# A minibinder sheet against the helical surface of a PadR family protein

The surface covered by the binder was formed mainly by two target helices and the loop joining them, with a separate loop at one edge. It combined hydrophobic side chains with polar and charged ones. The target was a transcription regulator PadR N-terminal domain-containing protein from Actinomycetes, and the binder was a 63-residue minibinder that faced it with four β-strands. Every structure and binding effect described here was predicted by computation rather than measured.

Target sequence: MQFVILGLLLSGPLSLYDLQKRFAAGISLFYSASSGSIQRALQHLAADGAVVVADADDSRRGRKVHAITDDGRQRWRAFMLAPIADGTDAETIVLAKVFLLGRLEAPEDRSAVVRGIRAHIDSSTGILRALADDVDARSAGLDDDARRVFTFQRATLDYGLRSHALLRQWIDEVGGQA

Starting binder sequence: SKSIFLFTFDVEDSNGTRLLIIVIVDDDGKITIYVYEKDKDGDDSLIKKTYEDGKLKEVKKLK

Each variant was made from, and compared with, the current lead, meaning the best design up to that point. All substitutions were in the binder.

## The first strand and the target's interhelical loop

Phe5Ile and Phe7Asp, both in the first strand, gave a binder predicted to be on par with the starting design. Phe5 had rested against target Ser124 and Leu128, whereas Ile5 found no lasting partner. Phe7 had packed against target Leu128, Thr156 and Leu157, and Asp7 only grazed the latter two. The contacts did not explain why losing this aromatic packing cost so little. The starting design remained the lead.

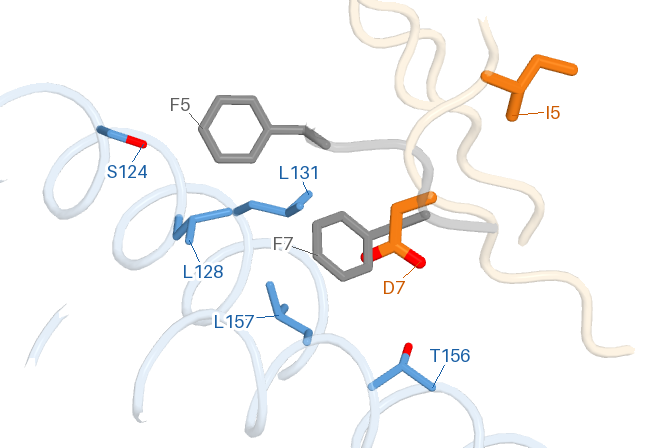
Phe5Ile and Phe7Asp beside target Ser124, Leu128, Leu131, Thr156 and Leu157, with old side chains in gray, new ones in orange and target residues in blue. Throughout, dashed lines are the polar contacts of just the one model drawn; the discussion ignores those that don't recur across predictions.

With Asp13Lys in the first strand and Val35Asp in the third, the binder's hold on the target was predicted to loosen greatly. Asp13 had lain against the like-charged target Asp143, and Val35 against target Arg138. Although both new charges appeared complementary to those neighbors, the variant could not be placed reliably on the target. Aspartate is a poor strand former and may have disturbed the sheet, but neither substitution was tested alone. Both were discarded.

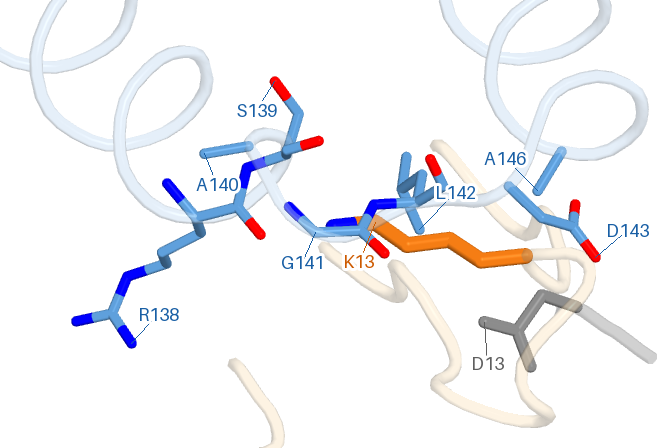
Asp13Lys, with the variant overlaid on the earlier design's pose, near target Arg138, Gly141, Leu142 and Asp143.

Under Asp13Asn alone, the computed affinity moved upward. Asparagine is close to aspartate in size, but it is neutral and its amide can donate hydrogen bonds. The like-charge pairing with target Asp143 disappeared, and Asn13 hydrogen-bonded to the backbone of target Gly141 and Asp143 while nestling against Leu142 and Asp143. Relief of repulsion and the new bonds probably both contributed. This variant became the current lead.

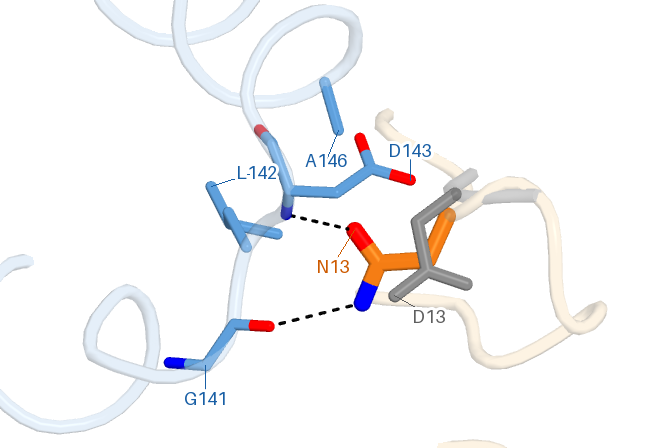
Asp13Asn beside target Gly141, Leu142, Asp143 and Ala146.

The variant combining Phe9Leu in the first strand with Ser14Lys in the following loop showed better predicted binding. Phe9 had reached target Val135, Phe150, Gln153, Arg154 and Leu157, of which the smaller Leu9 retained Phe150 and Gln153. Binder Phe7 also lost touch with target Leu128 and Thr156. Lys14 kept the backbone hydrogen bond to target Asp143 and exchanged the serine's side-chain bond for a salt bridge with target Asp145. A positive charge plausibly suited this acidic stretch, though the gain could not be assigned to either substitution. Both were carried forward.

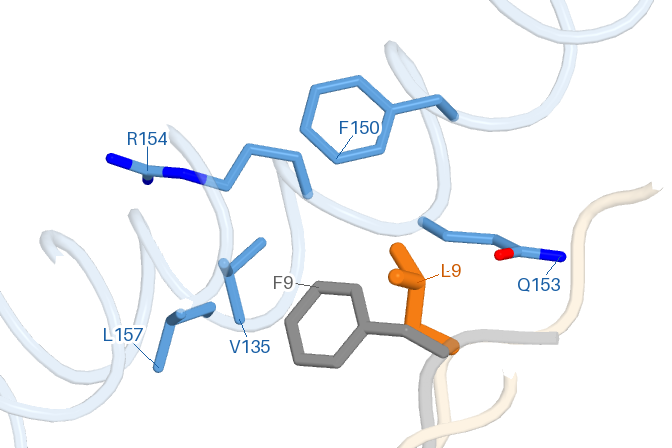
Phe9Leu among target Val135, Phe150, Gln153, Arg154 and Leu157.

There was reason to expect that Thr17Ser, in the second strand, made binding neither stronger nor weaker. Neither residue kept up any contact with the target, so the loss of a methyl group presumably mattered little at the interface. The current lead retained Thr17.

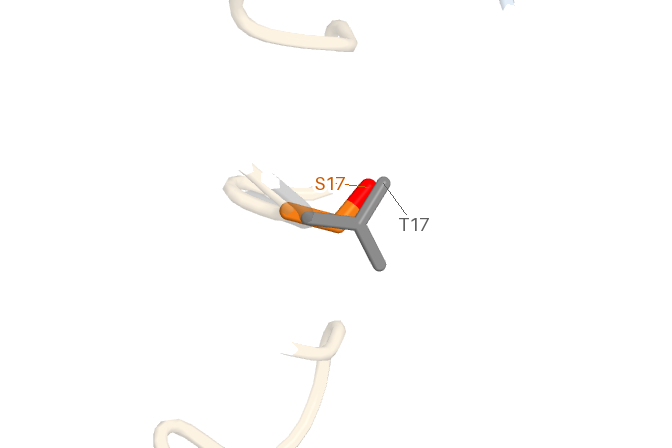
Thr17Ser, with no target residue near enough to be drawn.

## The face of the sheet and its borders

Phe7Trp in the first strand, together with Tyr51Phe in the fourth, seemed to leave the modelled affinity intact. Phe7 had touched only target Leu157 in the current lead, whereas the larger indole also covered Leu131 and Val135 and hydrogen-bonded to Thr156. Phe51 stayed on target Ile127 and added Ala130. Elsewhere, binder Leu6 met target Thr88, binder Ile31 met Ile127, and the backbone hydrogen bond of binder Gly54 moved from target Asp86 to Ser123. The broader contact brought no evident advantage, and the variant was not adopted.

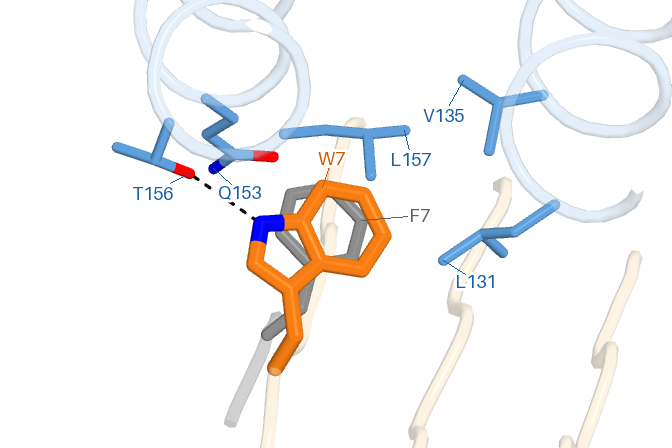
Phe7Trp beside target Leu131, Val135, Gln153, Thr156 and Leu157.

Leu9Tyr in the first strand and Gly29Ser in the third produced what was predicted to be a far poorer binder than the current lead. Leu9 had packed against target Phe150 and Gln153, and Gly29 had shared a main-chain hydrogen bond with target Asp86. No dependable arrangement of the new complex emerged. A tyrosine hydroxyl may have been hard to bury, or serine may have disfavored a backbone shape open to glycine. Neither substitution was kept.

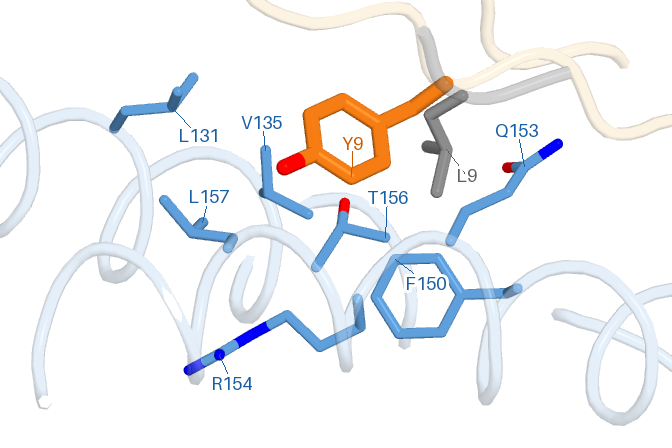
Leu9Tyr with nearby target residues, including Val135, Phe150, Gln153 and Leu157.

With Asn13His as the only substitution, the binder's grip was expected to slacken sharply. His13 still lay against target Leu142, but it lacked the asparagine's hydrogen bonds to the backbone of Gly141 and Asp143. Binder Val11 shifted from target Val149 to Ala146, and binder Gly54 lost its bond to target Asp86. The bulkier ring apparently could not present a donor where the small amide had. Asn13 was retained.

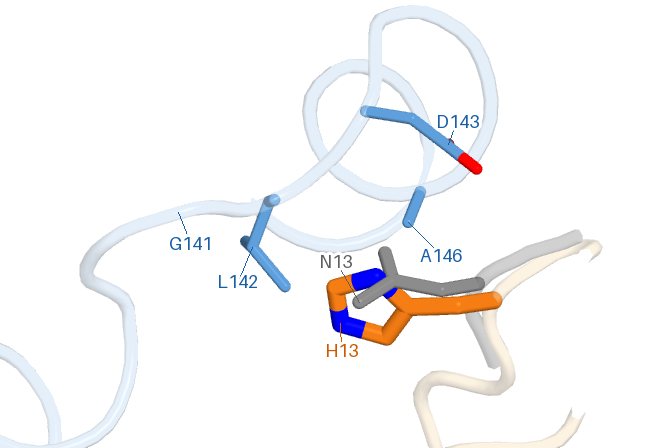
Asn13His beside target Gly141, Leu142, Asp143 and Ala146.

Under Ser3Tyr, Asp28Glu and Tyr51Phe together, the predicted affinity moved downward. Position 3, in the first strand, had no persistent target contact with either side chain. The loop residue Asp28 had brushed target Asp86, and Glu28 made no stable contact. Phe51 sat against target Ile127 as the tyrosine had. These small differences did not account for the decline, and the current lead stood.

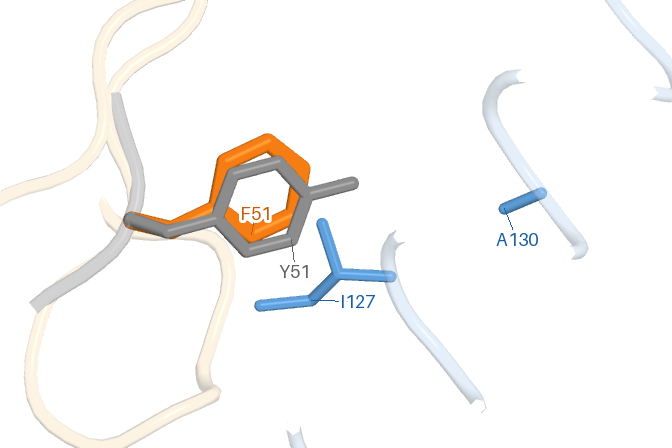
Tyr51Phe beside target Ile127 and Ala130.

The variant carrying Asn15Asp, Val23Leu and Tyr51Phe showed poorer computed binding. Loop position 15 engaged the target in neither form, Leu23 in the second strand kept the valine's contact with target Leu131, and Phe51 reached target Ala130 as well as Ile127. Binder Phe7 and Ile31 gained packing against target Leu131 and Ile127, respectively. However, binder Gly29 and Gly54 lost their backbone hydrogen bonds to target Asp86, with Gly54 bonding to Ser123 instead. The sheet may have settled differently, but the contacts identified no single cause. The variant was set aside.

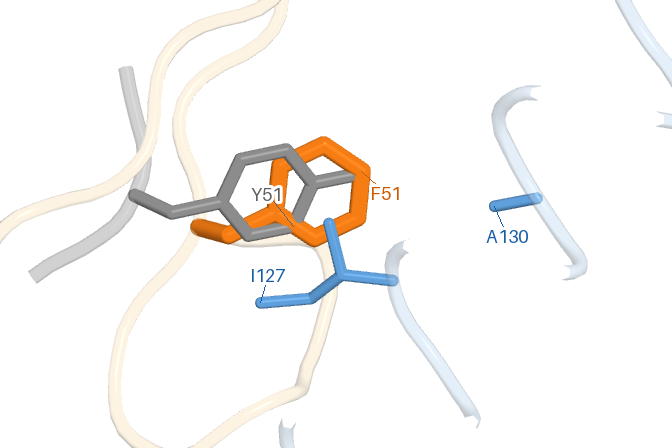
Tyr51Phe in this variant, with target Ile127 and Ala130.

Asp10Ser, Ile21Gln and Glu37Trp, in the first, second and third strands, were together expected to make binding much weaker. In the current lead, Asp10 formed a backbone hydrogen bond with target Gln153, Ile21 covered target Val135, and Glu37 lay along target Arg138 in a salt bridge. The variant had no trustworthy placement on the target. A polar amide facing Val135 and the loss of the arginine's charge partner were both plausible causes, though they could not be separated. None of the substitutions was retained.

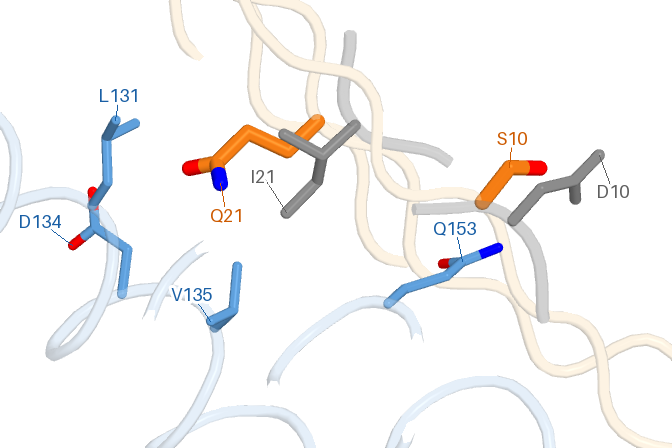
Ile21Gln and Asp10Ser near target Leu131, Asp134, Val135 and Gln153.

## Along the first and second strands

Ile4Ser in the first strand and Lys14Arg in the loop appeared to leave the predicted affinity about where it was. Ile4 had packed against target Thr88, which the smaller serine scarcely reached. Arg14 preserved the backbone hydrogen bond to target Asp143 and the salt bridge with Asp145, and also leaned on Asp143, suggesting that either basic side chain could serve. Binder Val25 gained contact with target Asp86, while binder Gly29 and Gly54 lost their bonds to it. The current lead was unchanged.

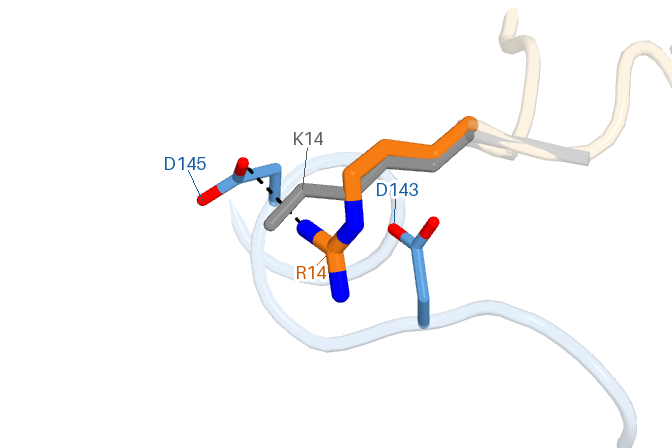
Lys14Arg beside target Asp143 and Asp145.

Ile4Thr and Phe7Trp in the first strand, with Asp44Tyr in the fourth, gave a binder predicted to be better than the current lead. Thr4, β-branched like isoleucine, stayed against target Thr88. Trp7 again extended from target Leu157 to Leu131 and Val135 and hydrogen-bonded to Thr156. Position 44 had no sustained target contact before or after. Binder Leu6 and Val25 gained packing against target Thr88 and Asp86, respectively, while the bonds from binder Gly29 and Gly54 to Asp86 were lost. Because the same tryptophan contacts had brought no gain alongside Tyr51Phe, the improvement could not be credited to Trp7 alone. All three substitutions passed into the new lead.

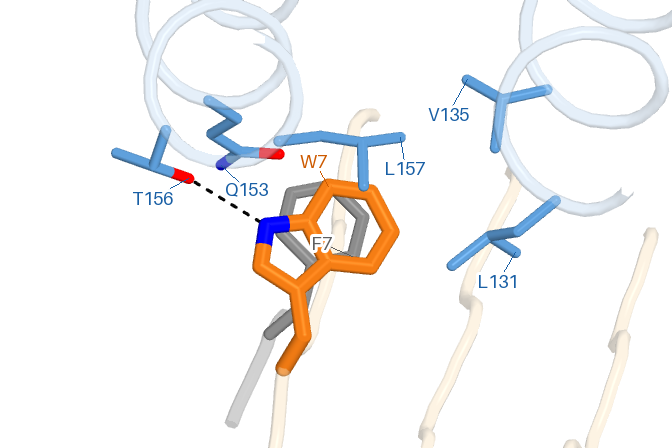
Phe7Trp in this variant, among target Leu131, Val135, Gln153, Thr156 and Leu157.

With Leu19His in the second strand, the binder's hold was predicted to loosen. His19 still lay against target Arg138, but binder Val35 lost its packing with that arginine and binder Val11 parted from target Leu142. Binder Leu9 gained contact with target Val135, and binder Lys49 no longer sat near the like-charged Arg138, yet these changes evidently did not compensate. Leucine probably suited the arginine's aliphatic stem better than a polar ring did, and it was retained.

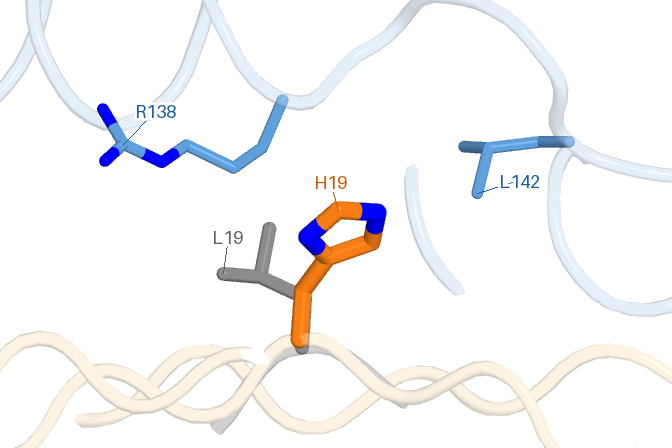
Leu19His beside target Arg138 and Leu142.

Under Asn13Glu and the loop substitution Asp53Leu, the computed affinity fell steeply. Glu13 kept contact with target Leu142 and Asp143 and a hydrogen bond to the Asp143 backbone, but it lost the bond to Gly141 and put a negative charge back beside Asp143. Asp53 had lightly touched target Ser123, whereas Leu53 had no regular partner. The earlier single substitutions at position 13 pointed to Glu13 as the likelier cause, without excluding Leu53. Neither was kept.

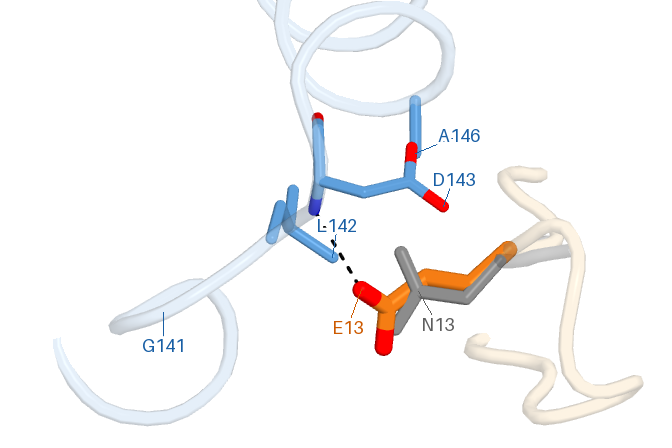
Asn13Glu beside target Gly141, Leu142, Asp143 and Ala146.

## The whole interface

The best design overall carried Ile4Thr, Phe7Trp, Phe9Leu, Asp13Asn, Ser14Lys and Asp44Tyr. It was predicted to bind far better than the starting design, and its interface was modelled with confidence.

Final binder sequence: SKSTFLWTLDVENKNGTRLLIIVIVDDDGKITIYVYEKDKDGDYSLIKKTYEDGKLKEVKKLK

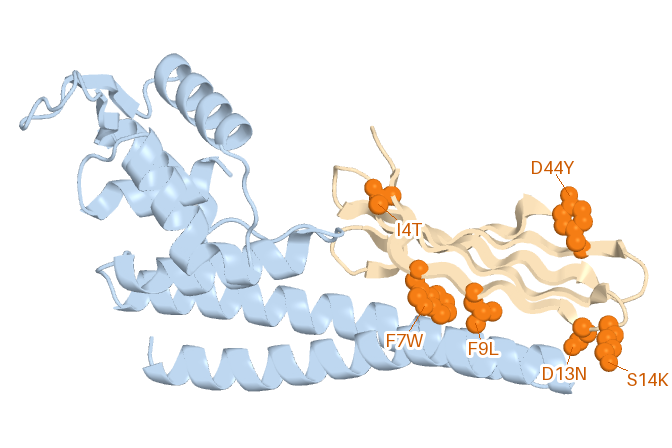
The final complex, with the target in pale blue, the binder in pale orange and the side chains that differ from the start as orange spheres.

The predictions most clearly favored a small, neutral amide at binder position 13, able to hydrogen-bond to the target backbone at Gly141 and Asp143. Beside it, the favored designs placed a basic residue at position 14 against target Asp145. They covered the helices with hydrophobic side chains: Trp7 against target Leu131, Val135 and Leu157, Leu9 and Val11 around target Phe150, and Ile21, Val23 and Ile33 over target Val135 and Leu131. Target Arg138 was met by binder Leu19 and Val35 and paired with Glu37. The choices at positions 4, 7, 9, 14 and 44 were supported only in combination.

The predictions disfavored an acid or histidine at position 13, and histidine at position 19. More tentatively, they argued against polar replacements at positions 9, 21 and 35, each of which occurred in a combined variant that could not be placed reliably. Added contacts alone did not ensure better predicted binding, and the backbone hydrogen bonds to target Asp86 appeared dispensable.